User: The target is UPF0339 protein ACIAD0721.

Target sequence: MSGWYEISQAKDGQYRFVLKAGNGEIILTSELYKAKASAENGIASVQKNSSDDARYERLVAKNDKPYFNLKAANHQVIGTSQFYASEQSRDKGIESVKNNGTTATVKDLTG

Starting minibinder: ELLDLEMEVWRRMKRQADLGVLADEIQERMQAAQRRRDERELRRIIREADGIIARAERRERAAQ

Here is the predicted structure of the unmutated complex.
């Protein structure tokens, strides 16, 4: 089963999206957006950029946990990963975003 | 509903990372709960995280 996006509203009414792999794991989460159309544009940006390794920023959090950002061509962060136990699992997470990010499937949970 | 719990876990993982107290195993616990759609485990993770965060925040205040 291929992955999909979910758009939802946070408690403050702002919008966000996540990308899920086919097994239901969240592999990328967005920032909060004031407008739903902005979240939809964010999804389109992930679809456009997710196959390009040059768009991935590999990072390490304060307690040495690897993670990554996916960036647009203008260097804006369009999605952030979870924290991983190792660089190897972080890199597998990047491959998962590459494999799933081009999906056209979007579940709209707003309402 | 499941996504709401998943995002609450995510927020707490980020806060724990900022405080330098994020445990190594929490990523796999969250992922396993997501794969099983295990809302009870997600709520358990949230409760444990809140305790860890509160302790870490008290330590920062005491050090000021």
């Amino acid at each position: 089963m291929s992955g999909w996006y979910e758009i939802s509203q946070a408690k403050d009414g702002q919008y966000r999206f996540v990308l899920k792999a086919g097994n239901g794991e969240i592999i990328l989460t967005s920032e909060l957006y004031k407008a739903k159309a902005s979240a939809e544009n964010g999804i389109a940006s992930v679809q456009k950029n997710s196959s390009d390794d040059a768009r991935y920023e590999r990072l390490v959090a304060k307690n040495d946990k690897p993670y990554f950002n996916l960036k647009a061509a203008n260097h804006q962060v369009i999605g952030t990963s979870q924290f991983y136990a190792s660089e190897q699992s972080r890199d597998k997470g990047i491959e998962s975003v590459k494999n799933n990010g081009t999906t056209a499937t979007v579940k709209d949970l707003t309402g | 509903e499941l996504l709401d719990l998943e995002m609450e876990v995510w927020r707490r993982m980020k806060r724990q990372a900022d405080l330098g107290v994020l445990a190594d195993e929490i990523q796999e616990r969250m992922q396993a709960a997501q794969r099983r759609r295990d809302e009870r485990e997600l709520r358990r993770i949230i409760r444990e995280a809140d305790g860890i965060i509160a302790r870490a925040e008290r330590r920062e205040r005491a050090a000021q």

Expert: All the structures and binding effects discussed here come from computation rather than measurement.

User: The first round is G20→Y. The binder's G20 sits in the loop between its helices and only grazes target K62 and N63. What happens?

Expert: The mutation is predicted to be very damaging, so the starting design remains the current lead. No reliable bound structure emerges for the variant. Glycine can adopt backbone angles that are difficult for other residues, so the loop may need that freedom, or may lack room for a ring.

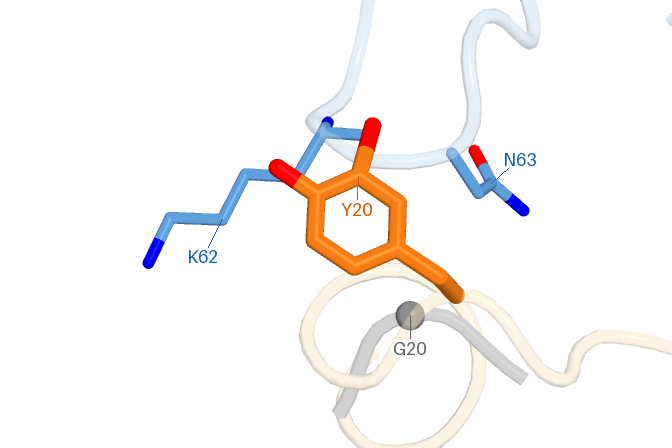
G20→Y near target K62 and N63, with the old side chain in gray, the new one in orange and target residues in blue. In every panel, a dashed line is a polar contact in that particular model; the discussion ignores those that don't recur across predictions.

User: Also in the loop, L22 rests against target F83, and its backbone hydrogen-bonds to target N63. How does L22→F do?

Expert: It scores below the starting design and is dropped. The binder's placement becomes uncertain, so new contacts cannot be read. Phenylalanine is hydrophobic like leucine, but its larger, flat ring may fit poorly beside target F83.

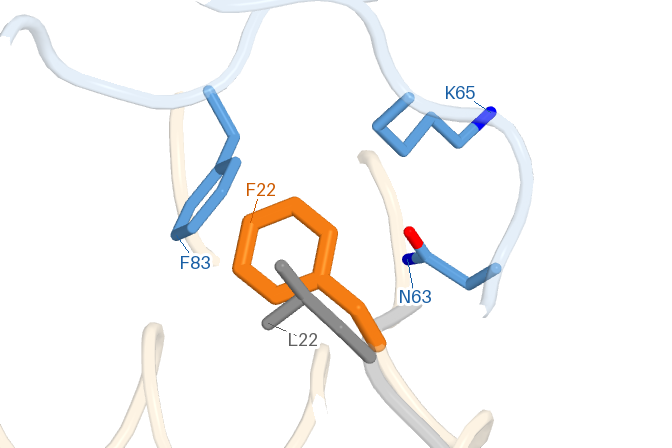
L22→F with target N63, K65 and F83.

User: In helix 2, Q34 lies against target E25. What about Q34→M?

Expert: Predicted affinity is much lower, and the variant has no well-defined docking position. Methionine is close to glutamine in size but lacks its hydrogen-bonding amide, which suggests that filling the space is not enough here.

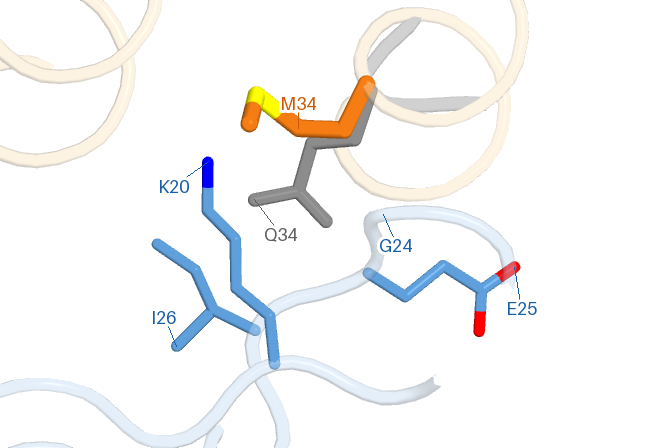
Q34→M overlaid on the starting design's pose, with target K20, G24, E25 and I26.

User: And Q34→K, at that same contact with target E25?

Expert: This too scores far below the starting design, which stays the lead. A salt bridge to target E25 is conceivable, but there is no trustworthy complex to show one. With both a nonpolar and a positive replacement faring badly, the neutral amide itself probably matters.

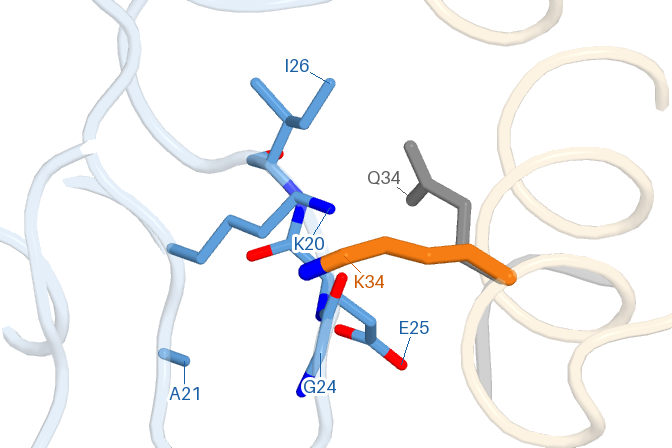
Q34→K overlaid on the starting design's pose, with target K20, A21, G24, E25 and I26.

User: R11, in helix 1, has no consistent contact with the target. What does R11→E do?

Expert: The modelled interaction gets much stronger, and this variant becomes the current lead. The new E11 forms a salt bridge with target R16. Elsewhere, binder K14 now packs against target F83, the backbone of binder L22 hydrogen-bonds to target K65, and binder Q34 reaches target I26. Reversing the charge probably turns repulsion from target R16 into attraction, helping the whole binder settle.

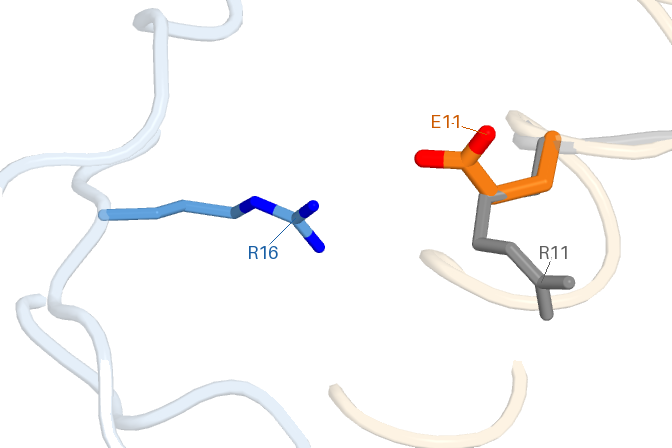
R11→E with target R16.

User: With E11 in place, the next round is D18→Q. The aspartate, at the end of helix 1, just brushes target K62.

Expert: That is predicted to be strongly damaging and is not kept. Glutamine brushes target K62 just as lightly, and binder W10 gains contact with target I26, so the contacts do not explain the drop. The negative charge may help near target K62, or aspartate may stabilize the turn into the loop.

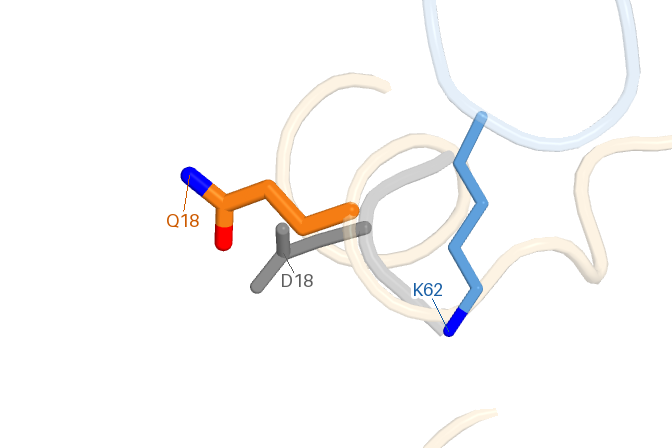
D18→Q with target K62.

User: Q27, in helix 2, packs against target Y84 and hydrogen-bonds to the backbone of target A85. How does Q27→E compare?

Expert: Predicted affinity is lower, so the lead is unchanged. E27 retains both interactions, adds packing on target K65 and F83, and forms a salt bridge with that lysine. Binder W10 picks up target I26, while binder Q34 loses it. The extra contacts give no clear reason for a decline, though partly burying a charge may cost more than the salt bridge returns.

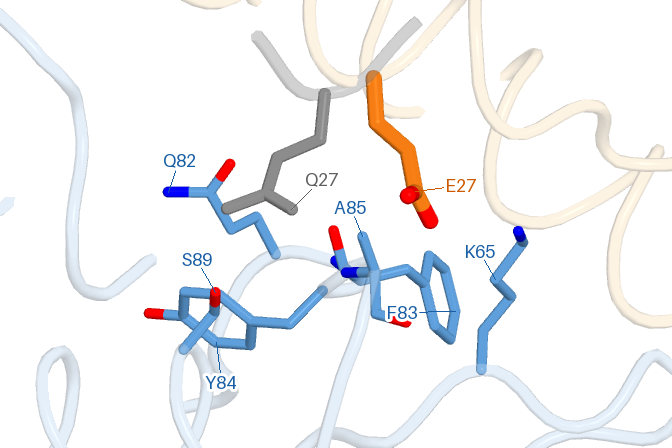
Q27→E with target K65, Q82, F83, Y84, A85 and S89.

User: Back in helix 1, M7 packs against target R16, V18 and T29. What is the result of M7→E?

Expert: It scores far below the current lead, and the prediction no longer settles on a bound arrangement. Methionine probably covers a nonpolar patch formed by target V18, the methyl of T29 and the stem of R16. Glutamate would have to shed water to sit there, even with an arginine close by.

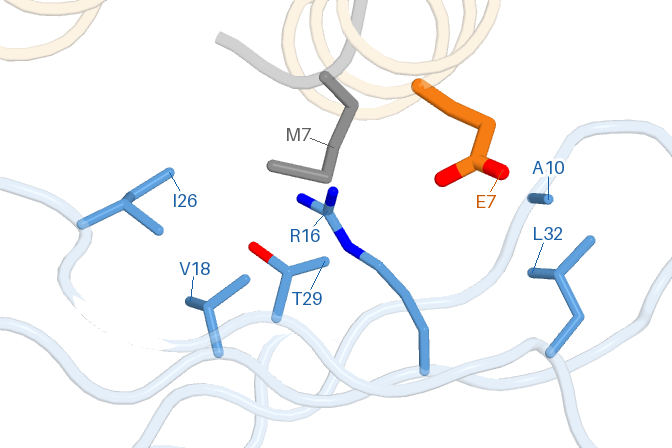
M7→E with target A10, R16, V18, I26, T29 and L32.

User: R35, in helix 2, lies against target N23 and E25 and makes a salt bridge with the glutamate. What follows from R35→Q?

Expert: The modelled interaction gets much weaker, so arginine stays. Q35 still touches target N23 but loses E25 entirely. Binder Q27 gives up its bond to the backbone of target A85 and packs on target Q82, while contact with target I26 passes from binder Q34 to W10. The missing salt bridge is the likeliest cause.

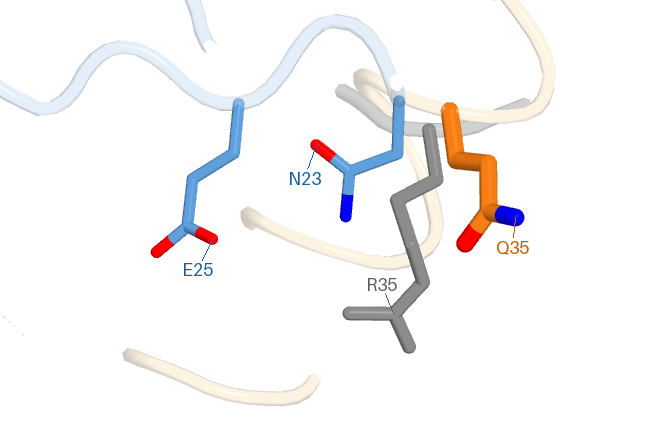
R35→Q with target N23 and E25.

User: M13, in helix 1, makes only glancing contact with target F83. How about M13→Y?

Expert: Predicted affinity falls sharply, and the mutation is discarded. The tyrosine does pack on target Q82 and F83 and hydrogen-bonds to the F83 backbone. However, binder K14 and L22 both lose their packing on target F83, and L22 loses its backbone bond to target K65. The ring seems to win its contacts by displacing more useful ones.

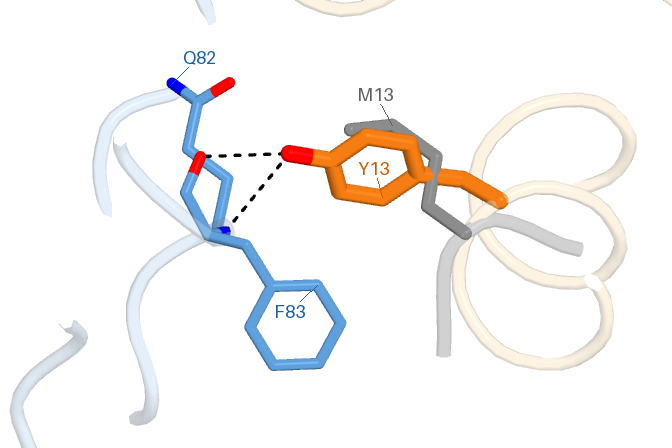
M13→Y with target Q82 and F83.

User: Returning to R35, with its packing on target N23 and its salt bridge to target E25, what does R35→L give?

Expert: It is predicted to be highly damaging, with no dependable binding geometry. Leucine suits a helix, but it is shorter than arginine and cannot pair with a carboxylate. Taken with the glutamine result, this points to a need for a long, positive side chain facing target E25.

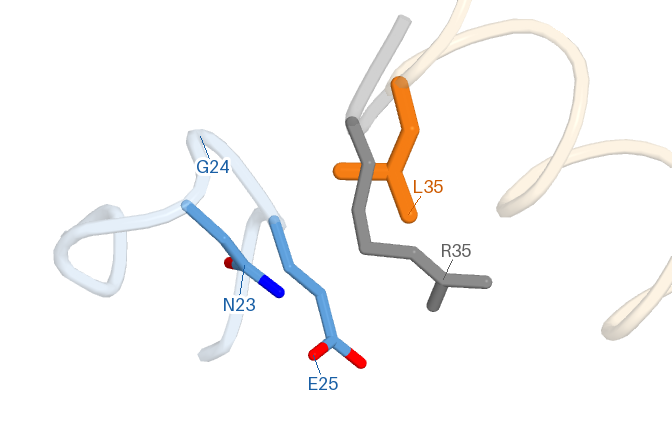
R35→L with target N23, G24 and E25.

User: One helical turn earlier, Q31 also packs on target E25. What happens with Q31→R?

Expert: The mutation is predicted to be advantageous, and the current lead now carries R11→E/Q31→R. R31 keeps the packing on target E25, packs against and hydrogen-bonds to target Q82, and bonds to the backbone of target F83. Binder D24 gains contact with target A85. In exchange, binder L22 loses its bond to target K65, and binder Q27 lets go of target Y84 and A85. Arginine's reach and hydrogen-bond donors probably let it span this part of the surface, though no salt bridge with target E25 appears.

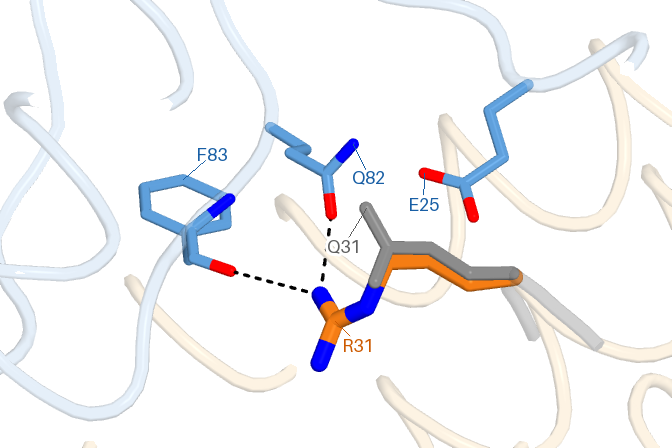
Q31→R with target E25, Q82 and F83.

User: In the loop of this new lead, V21 scarcely meets target N63. Does V21→I matter?

Expert: It is predicted to be tolerated, scoring about level with the lead, and valine is retained. Isoleucine has the same faint contact with target N63. Both residues are branched and nonpolar, and the added carbon apparently finds little to touch.

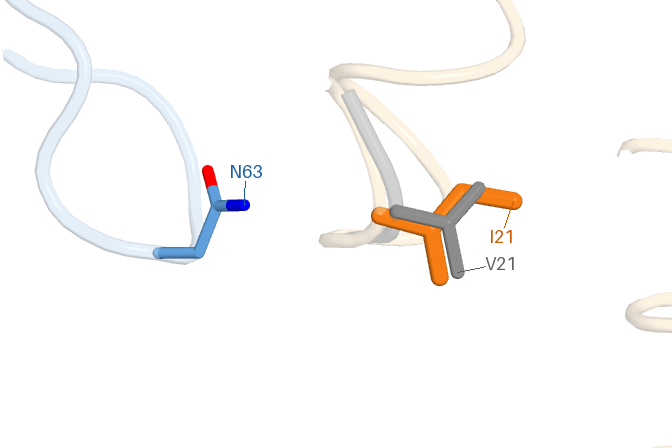
V21→I with target N63.

User: D24, early in helix 2, forms a salt bridge with target K65 and packs on target A85. What about D24→K?

Expert: The variant scores far below the current lead. K24 still touches target A85, but the salt bridge is gone. Binder R31 also loses its packing on target Q82, while binder Q27 gains packing on target F83. Placing a positive charge near target K65 likely replaces attraction with repulsion.

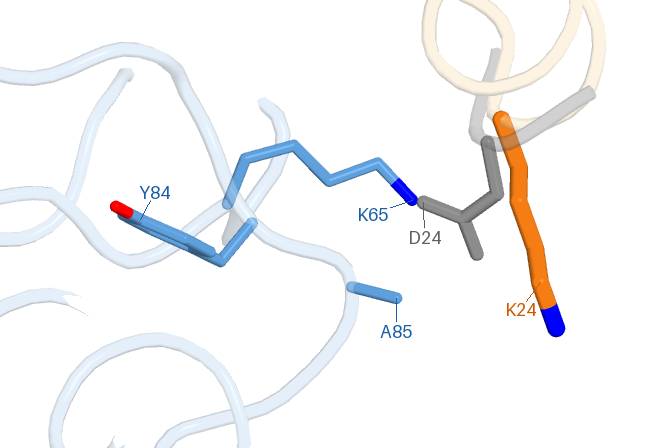
D24→K with target K65, Y84 and A85.

User: A17, late in helix 1, sits against target F83. How does A17→P fare?

Expert: The modelled interaction becomes far weaker, and the binder cannot be placed with confidence. Proline lacks the backbone NH that a helix uses for hydrogen bonding. It probably distorts the stretch that presents binder K14, A17 and L22 to target F83.

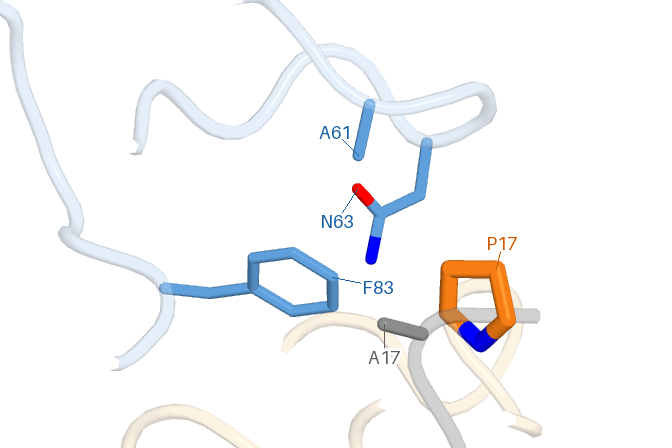
A17→P with target A61, N63 and F83.

User: The binder's E6, in helix 1, makes a salt bridge with target K20 and packs on target I26, but it also lies near the like charge of the target's own E6. What does E6→K do?

Expert: Predicted affinity is far lower, so the glutamate stays. No convincing complex is found. Lysine could relieve repulsion from target E6, but it would give up the salt bridge and face target K20 with a like charge. The pairing with K20 appears to matter more.

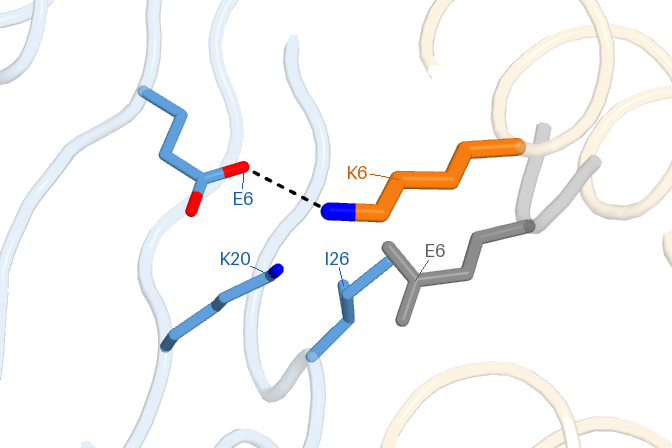
Binder E6→K with target E6, K20 and I26.

User: In the current lead, Q34 packs on target E25 and I26 and hydrogen-bonds to the I26 backbone. What about Q34→Y?

Expert: A large drop in predicted affinity follows, again without a credible docked structure. Methionine, lysine and tyrosine differ widely, yet all are predicted to be very damaging here. None has glutamine's amide, which can both donate and accept hydrogen bonds, so its fit to the target backbone is a plausible common explanation.

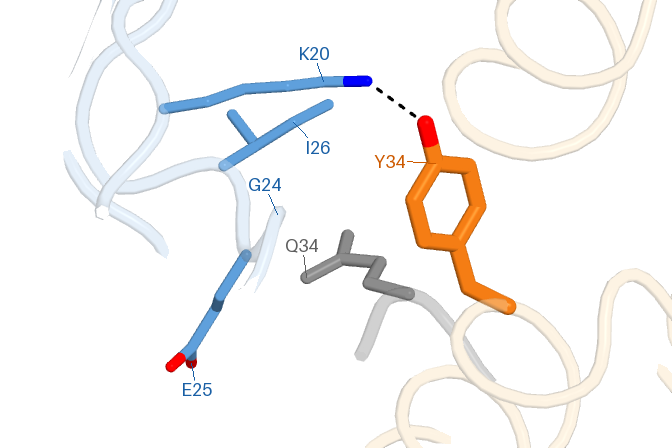
Q34→Y with target K20, G24, E25 and I26.

User: D4, near the start of helix 1, has only a marginal contact with target Q9. What is the effect of D4→S?

Expert: Predicted affinity is essentially unchanged, and the lead keeps its aspartate. S4 makes no lasting target contact. Binder Q27 gains packing on target F83 and binder M30 on target Q82, without a net benefit. Position 4 seems to lie outside the working interface.

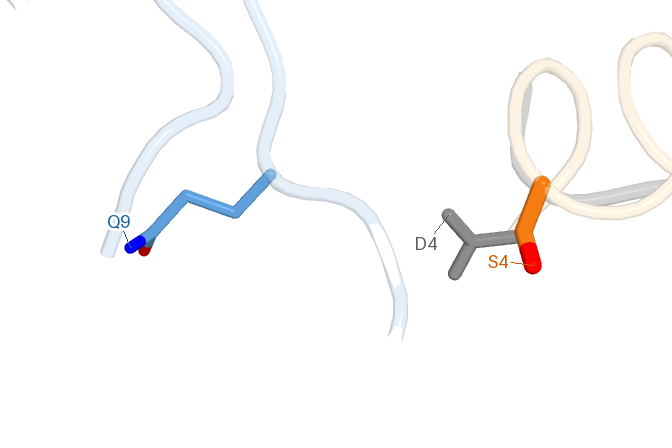
D4→S with target Q9.

User: Which design is best overall?

Expert: The one carrying R11→E/Q31→R. It scores far above the starting design, and its interface is predicted with confidence.

Final sequence: ELLDLEMEVWERMKRQADLGVLADEIQERMRAAQRRRDERELRRIIREADGIIARAERRERAAQ

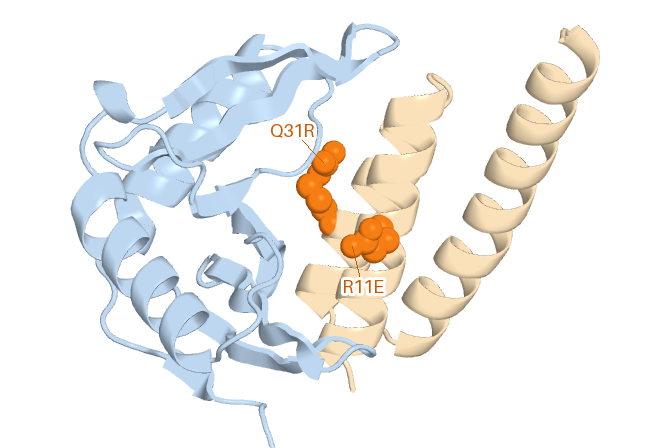
The whole final complex, with the target in pale blue, the binder in pale orange and the side chains that differ from the start as orange spheres.

User: What does this target want from a binder?

Expert: The predictions favor charges matched to their local partners: acidic binder residues at 6, 11 and 24 for target K20, R16 and K65, and arginine at 35 for target E25. They also favor arginine at binder position 31, reaching target Q82 and the F83 backbone, and glutamine at 34, bonding to the backbone of target I26.

Nonpolar packing supports these polar contacts. Binder M7 covers target R16, V18 and T29, while binder A17, L22 and the stem of K14 gather around target F83. Binder L3 meets target V18 and L109, and binder W10 meets target T29, though neither position is varied here. Binder D18 and G20 are preferred to the replacements tried despite making little contact, whereas positions 4 and 21 tolerate the modest changes tested.

The predictions argue against breaking the salt bridges, adding negative charge at binder positions 7 or 27, introducing aromatic rings at 13, 20, 22 or 34, and putting proline at 17. Extra contacts alone do not raise predicted affinity, since a new side chain also has to suit the interactions around it.